# An antibody Fv against an HxlR family regulator

The surface this antibody covers is a proline-containing loop flanked by charged helices and a short stretch of sheet. It belongs to an HxlR family transcriptional regulator from Actinomycetes.

Target sequence: MSTSRSYGDPSGIARSLDVVGERWGLLVVRDLLPGPKQFSDLLAGLPGISPNVLSKRLRELVEGGVVDYQDLGAPDRVRVYELTEWGRDLEPVLRHLEQWGQRAPLPPAGPPSR

Starting Fv: VH: EVQLLESGGGLVQPGGSLRLSCAASGFTFSIFPMTWVRQAPGKGLEWVSSIFRSSSSTYYADSVKGRFTISRDNSKNTLYLQMNSLRAEDTAVYYCAKPALNKRGQNAMTLWGRGTLVTVSS VL: DIQMTQSPSSLSASVGDRVTITCRASQSVFFFINWYQQKPGKAPKLLIYAASKLDSGVPSRFSGSGSGTDFTLTISSLQPEDFATYYCQQYESYKYTFGQGTKLEIK

The two are predicted to dock like this:
Amino acid sequence: MSTSRSYGDPSGIARSLDVVGERWGLLVVRDLLPGPKQFSDLLAGLPGISPNVLSKRLRELVEGGVVDYQDLGAPDRVRVYELTEWGRDLEPVLRHLEQWGQRAPLPPAGPPSR
Amino acid sequence: EVQLLESGGGLVQPGGSLRLSCAASGFTFSIFPMTWVRQAPGKGLEWVSSIFRSSSSTYYADSVKGRFTISRDNSKNTLYLQMNSLRAEDTAVYYCAKPALNKRGQNAMTLWGRGTLVTVSS
Amino acid sequence: DIQMTQSPSSLSASVGDRVTITCRASQSVFFFINWYQQKPGKAPKLLIYAASKLDSGVPSRFSGSGSGTDFTLTISSLQPEDFATYYCQQYESYKYTFGQGTKLEIK
């Protein structure tokens, strides 16, 4: 089996979910809408995500063509993630999802996920 | 040590052209999106244009689209704004600005140049 | 383009007053709002990012709140150095549009 699962469904929705449907996936895309981020910026902006999960999501998004990645190496040793042009086309999708989600129950005021 | 320095402003007649430059130093210019913001005398801030780290992704305010072109030369650490078909309402101080990448999801423009004045007058 | 409507356009206040400035986006910008302070002849200075987070070195009398389309900057007790013009700015995508500004004047 491949390292990522597919629904095997040719519809646009299912193919979209194959690329961005994993937990945290669209939240990573949301947090890249303003522009490029380093790994540590994304990690700090998504409380409750582990570094291993974030690394896996970013790899999947890069392989899926939604996120572009550059390792600048020395002297800066900076890894920068940025949405591709196709990845930025998710902006209106996220806006509609935001509108729809306004009706969802508020999350519990409990301890943060760590 | 980390600086942005605009240049190329001046007096120009309506319909004329002008090219602004922004020299960057003290940081890795090539990884940052860059932005031009202008401010007419006595008026508010107006976003003009932004460019991603690659030159292929450019964005413009409606008021300048078709007349202005943002570009960058990463080998020279320089941002440019080519302004064509200038109008009196383009009169402003033009700032270049960059965001911070390294703070908790922050994309705020934390570094601004001192600005360069463009005056469009007959 | 996302329009940012700032209110009020100007106000007068005394040292020690609480001041509230509002900003409304024409469509959701999530939490991607900055607030800047600008004094005459100077470039803008960042105060608040991500709607509510203070930039380094900004006094705790400044606070920001809101999400989606409605945002607020509050100064809890005005100081003499706070008389300036304040701008909200959305950064949801690389189109960094500003509100028209709020001029805060003494007295």

Heavy- and light-chain residues carry the prefixes H: and L:, target residues have none, and numbering is sequential along each chain. Every structure and binding outcome here comes from computation, not from experiment. Each mutant is built on, and compared with, the best design so far, called the template.

## The light chain and the central loop

What happens when L:F30Y, L:E92W and L:Y96R are made together? L:F30 rests against R30, L33, L94 and E98, L:E92 forms a salt bridge with R95 but lies against the like-charged E91, and L:Y96 only grazes P34.

The mutant is predicted to bind more tightly and becomes the template. In a shifted pose, L:W92 spreads across R30, L33, P34, E91, L94 and R95 and hydrogen-bonds to the R30 backbone. L:Y30 bonds to E98, and L:R96 to the P34 backbone. Trading charge repulsion for broad aromatic packing is a plausible cause, though no single replacement can take the credit.

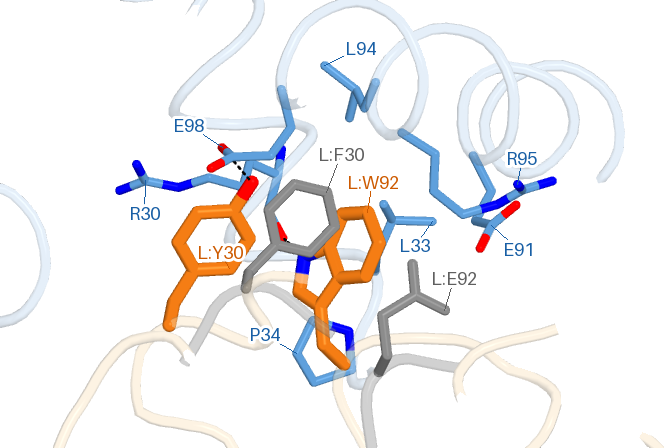
L:E92W and L:F30Y, with old side chains in gray, new ones in orange, and target residues including R30, E91, R95 and E98 in blue. Dashes in these pictures mark polar contacts in a single prediction; the text goes by what most predictions agree on, which may be fewer bonds.

How does the interface respond to H:S56H, H:S57W and L:R96M? In CDR-H2, H:S56 brushes E85 and H:S57 hydrogen-bonds to R88, while L:R96 holds the P34 backbone.

This combination is computed to be strongly unfavorable. No reliable pose emerges, so there are no new contacts to interpret. Crowding near R88 and loss of the arginine's bond are both possibilities.

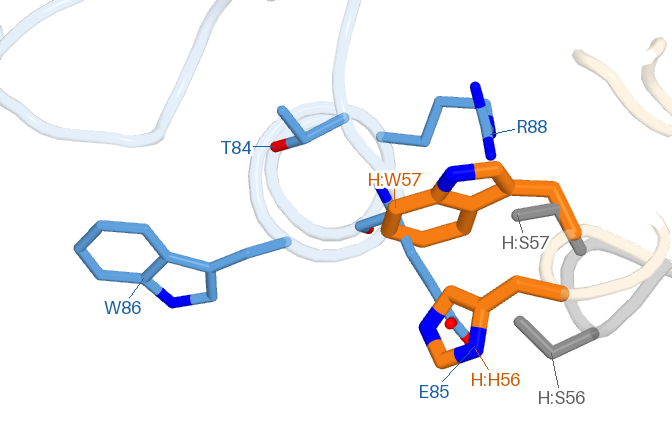
H:S57W and H:S56H laid onto the template's pose, near T84, E85, W86 and R88.

What about L:Y91I alone, replacing a CDR-L3 tyrosine that lies against P34?

It outperforms the template in silico and is carried forward. Isoleucine still meets P34, while H:P33 gains contact with P36 and H:N107 gains hydrogen bonds to K37 and the P36 backbone. The smaller side chain may let the heavy chain settle more closely around the target loop.

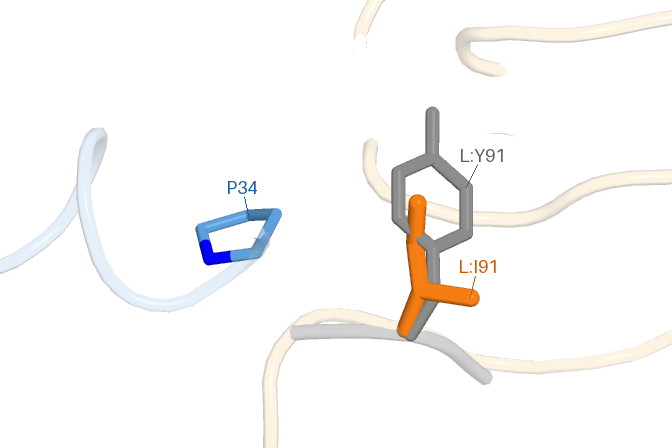
L:Y91I beside target P34.

## The heavy-chain loops and their neighbors

Where do H:S56R and L:R96W lead? In the current template, H:S56 hydrogen-bonds to E85, and L:R96 both leans on P34 and bonds to its backbone.

The pair is expected to reduce affinity sharply. H:R56 hardly reaches E85 despite its complementary charge, and L:W96 finds no lasting partner. H:N107 trades its bonds to P36 and K37 for the P34 backbone. A disturbed hold on the loop may be responsible, but the replacements cannot be separated.

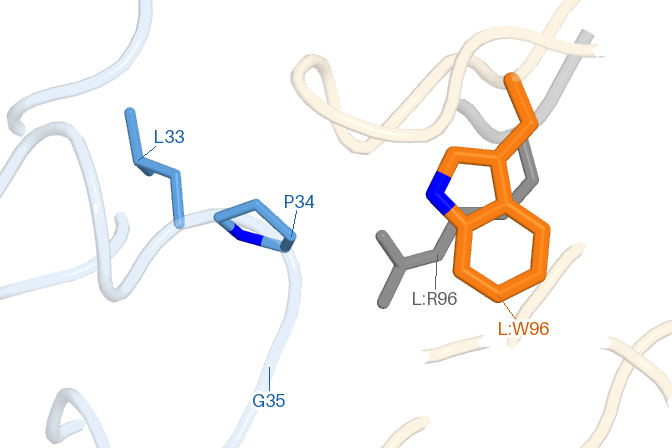
L:R96W near L33, P34 and G35.

Suppose the replacements are H:I31F, H:S56A and H:N107W: what follows? H:I31 touches L72 and H:S56 bonds to E85. H:N107, in CDR-H3, lies along P34 and G35 while bonding to K37 and the P36 backbone.

Weaker binding is predicted. H:F31 covers L72 and G73, but alanine cannot keep the E85 bond. H:W107 covers P34 through P36 and bonds to the P34 backbone, giving up the asparagine's links to P36 and K37. The extra packing apparently does not repay the lost polar contacts.

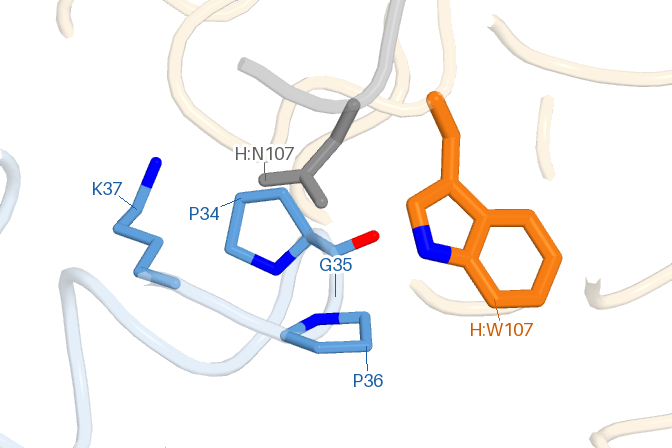
H:N107W alongside P34, G35, P36 and K37.

Neither H:K103 in CDR-H3 nor L:I33 in CDR-L1 touches the target consistently. What should we expect of H:K103S with L:I33L?

The pair is computed to be favorable, and both replacements join the template. H:S103 hydrogen-bonds to D41 through its backbone and side chain, whereas L:L33 stays out of contact. A short hydroxyl side chain seems to fit this carboxylate better than a long, flexible lysine, although an indirect contribution from the leucine remains possible.

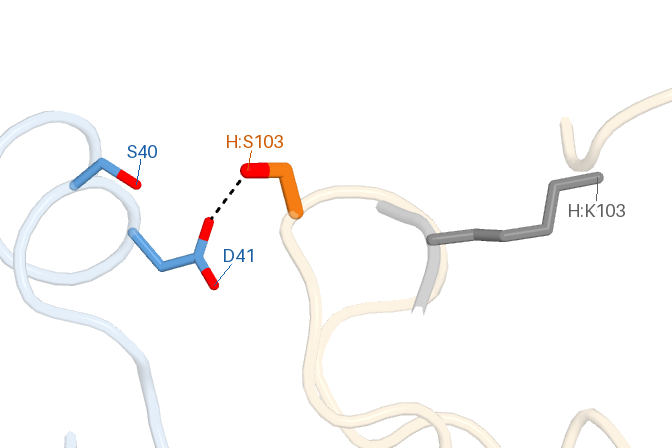
H:K103S near S40 and D41, with the earlier binder laid onto the new pose.

H:S57 hydrogen-bonds to R88. What does the added methyl group of H:S57T do?

Predicted affinity is about the same, so the template stays. Threonine only skims E85 and R88, while light-chain hydrogen bonds appear at E91 and R95. The serine's bond seems either dispensable or compensated.

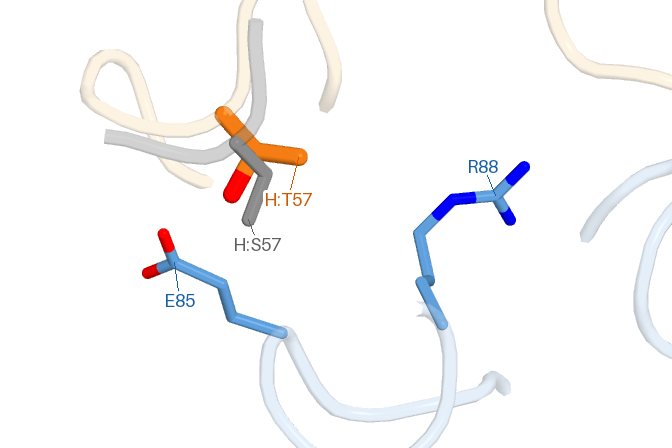
H:S57T beside E85 and R88.

And if H:S57T comes with H:F52Y, changing both the serine bonded to R88 and the phenylalanine resting against it?

The mutant ties with the template in silico and is not kept. H:Y52 retains the packing and adds a hydrogen bond to R88, while H:T57 again lets that bond go. The gain and loss may simply be too small to matter.

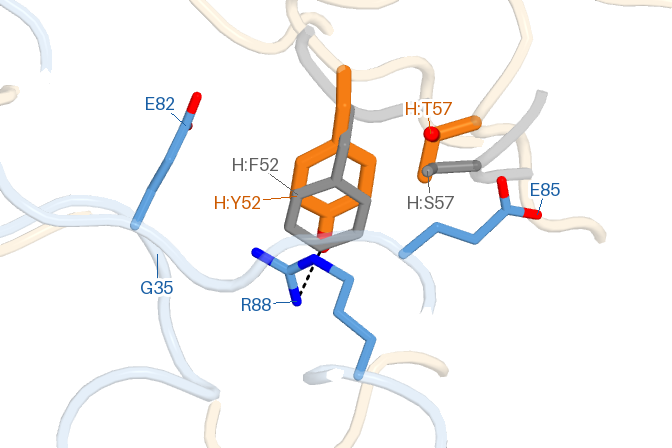
H:F52Y and H:S57T among G35, E82, E85 and R88.

How do H:I31N, H:F52Y and L:S93I fare as a group? H:I31 contacts L72, H:F52 contacts R88, and L:S93 hydrogen-bonds to E91.

They are computed to be neutral, and the template stands. H:N31 stays against L72 and bonds to its backbone, H:Y52 lies on R88, and L:I93 meets E91 and R95. Some heavy-chain packing on P36, E82 and R88 disappears, perhaps offsetting the additions.

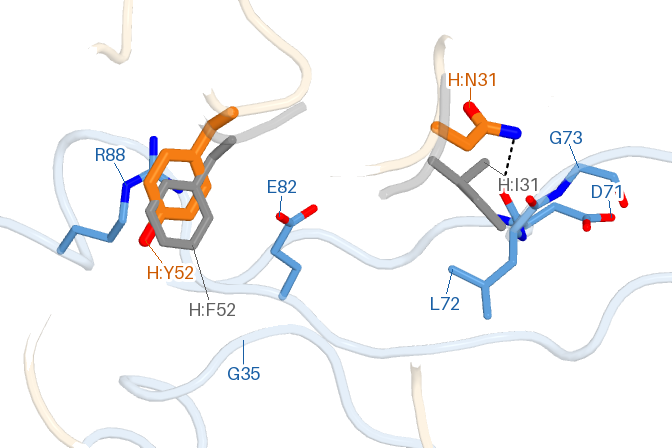
H:I31N and H:F52Y with target residues including L72, E82 and R88.

What if L:S93I, at the serine bonded to E91, is instead combined with H:F32Y and H:G105S, at positions with no stable target contact?

Affinity is expected to hold roughly level, and none is adopted. H:Y32 just reaches D76, H:S105 just reaches D41, and L:I93 again sits against E91 and R95. Such glancing contacts at the rim probably bury little surface.

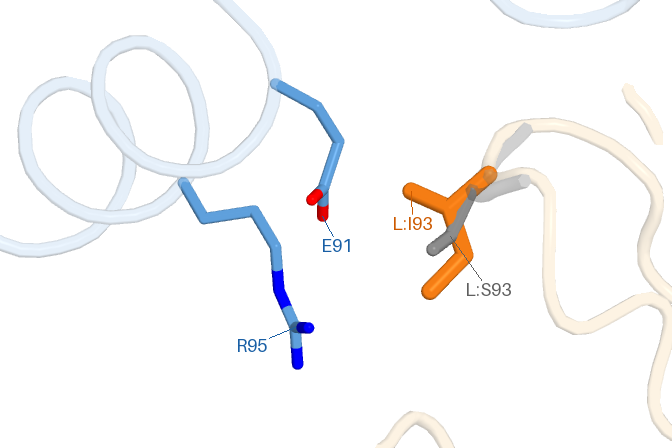
L:S93I next to E91 and R95.

H:N107 follows P34 and G35 and bonds to K37 and the P36 backbone. What is the effect of H:N107H on its own?

This mutant underperforms in silico. Histidine packs along the loop and keeps the P36 backbone bond, but the K37 bond is lost, as is the contact of L:I91 with P34. Together with the earlier tryptophan, this suggests that a compact amide suits the site better than a ring.

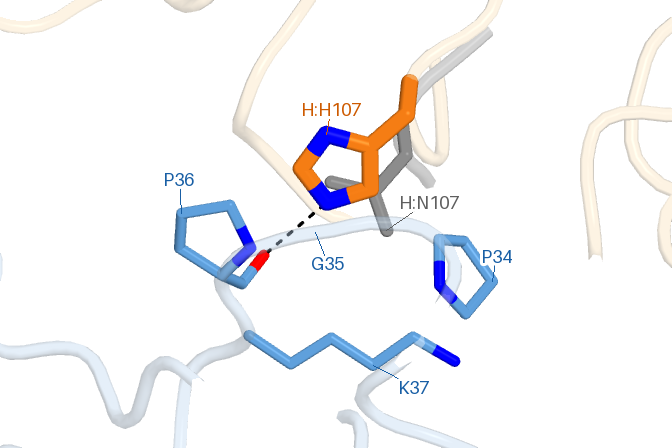
H:N107H against the loop from P34 to K37.

What does H:F32Y do by itself, given that this CDR-H1 phenylalanine has no persistent target partner?

Predicted binding scarcely moves, and the template is retained. The tyrosine also stays out of contact, so its hydroxyl presumably has nothing on the target to engage.

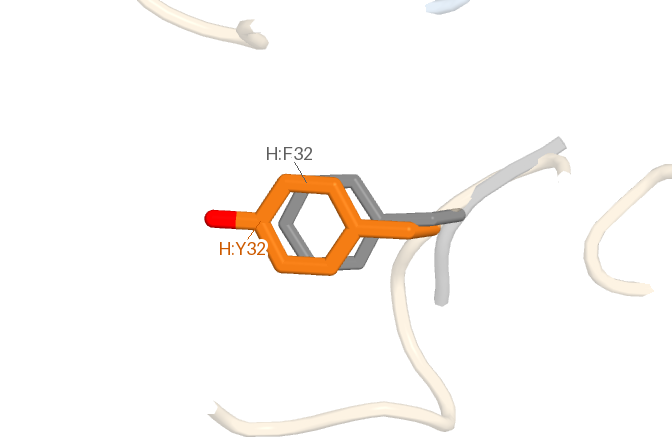
H:F32Y, with no target residue near enough to draw.

## CDR-L3 and CDR-H2 along the charged face

How would you rank a mutant carrying H:R53H, L:I91Y and L:W92L? H:R53 forms salt bridges with D68 and E82 and touches Q70, L:I91 meets P34, and L:W92 spans the patch from R30 and L33 across to L94 and R95.

It is predicted to bind far more weakly. The pose shifts, and H:H53 touches P36 and bonds to Q70 without the salt bridges. L:L92 reaches only L33, while L:Y91 remains on P34 but reverses an earlier gain. Lost charge pairing, reduced packing and that reversal could all contribute.

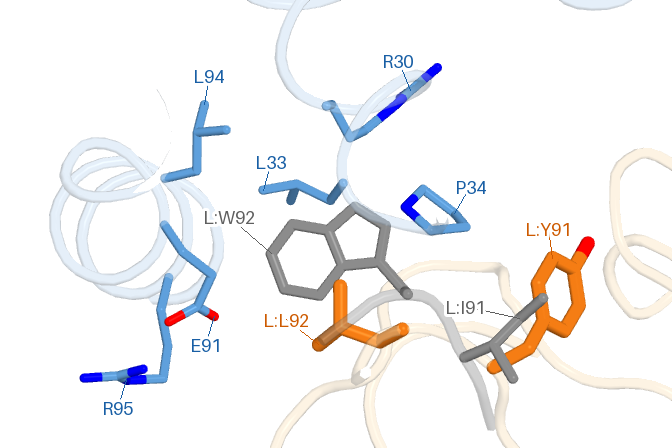
L:W92L and L:I91Y among R30, L33, P34, E91, L94 and R95.

What comes of H:S57F, L:S93R and L:Y94S? The heavy-chain serine bonds to R88, the light-chain serine bonds to E91, and L:Y94 rests on E91.

The set is expected to reduce affinity. H:F57 lies over T84, E85 and R88, L:S94 bonds to R88 and E91, and L:R93 forms a salt bridge with E91 while approaching the positive R95. That repulsion may matter, as may the lost packing of H:Y59 on R88 and L:W92 on E91, but the contacts single out no cause.

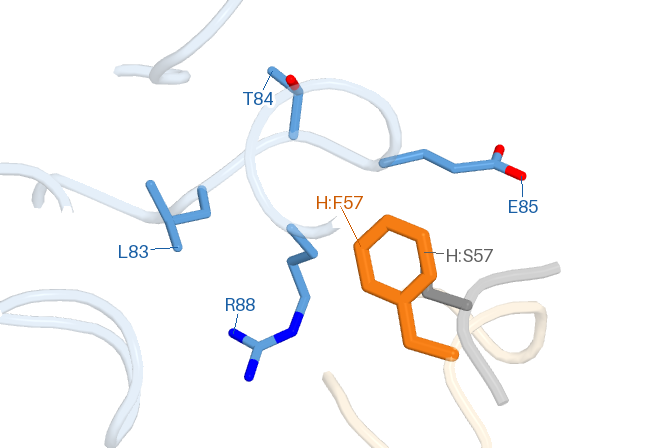
H:S57F near L83, T84, E85 and R88.

What does L:S93I do in isolation, when it removes the hydroxyl bonded to E91?

It performs on a par with the template in silico and is left out. Isoleucine lies against E91 and R95, suggesting that packing and a hydrogen bond are roughly interchangeable here, in keeping with the other mutants that carry it.

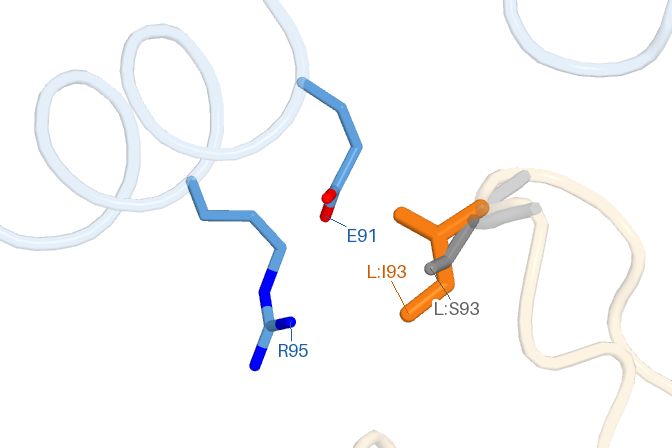
L:S93I with target E91 and R95.

## The interface as a whole

The best design carries H:K103S, L:F30Y, L:I33L, L:Y91I, L:E92W and L:Y96R. Its interface is confidently modelled, and it is predicted to bind far more tightly than the starting Fv.

Final Fv: VH: EVQLLESGGGLVQPGGSLRLSCAASGFTFSIFPMTWVRQAPGKGLEWVSSIFRSSSSTYYADSVKGRFTISRDNSKNTLYLQMNSLRAEDTAVYYCAKPALNSRGQNAMTLWGRGTLVTVSS VL: DIQMTQSPSSLSASVGDRVTITCRASQSVYFFLNWYQQKPGKAPKLLIYAASKLDSGVPSRFSGSGSGTDFTLTISSLQPEDFATYYCQQIWSYKRTFGQGTKLEIK

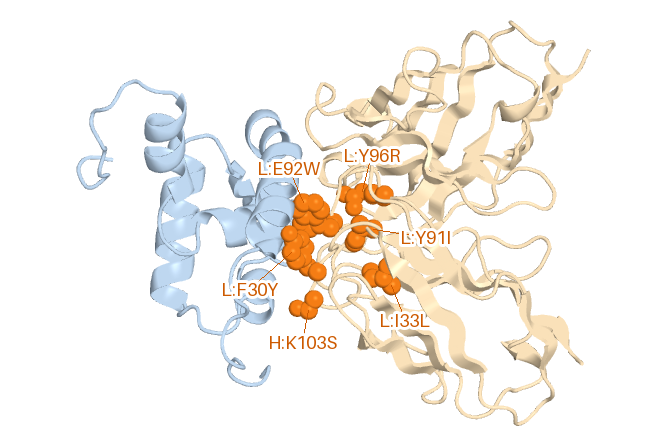
The final complex, with the target in pale blue, the binder in pale orange and side chains that differ from the start as orange spheres.

What, then, does this target want? Around the loop from P34 to K37, the predictions favor a compact hydrophobe at L:91 and a small amide at H:107, the preferences best supported by single replacements. With less certainty, because they were changed in groups, they favor tryptophan at L:92 between the helices, arginine at L:96 for the P34 backbone, tyrosine at L:30 for E98, serine at H:103 for D41, and arginine at H:53 for D68 and E82.

H:31, H:32, H:52 and L:93 tolerate some variation without computed gain. The predictions argue against rings at H:107 and, more tentatively, against bulky residues at H:56 and H:57, hydrophobic replacements of L:R96, a smaller side chain at L:92, and charges placed beside like charges at E91 or R95.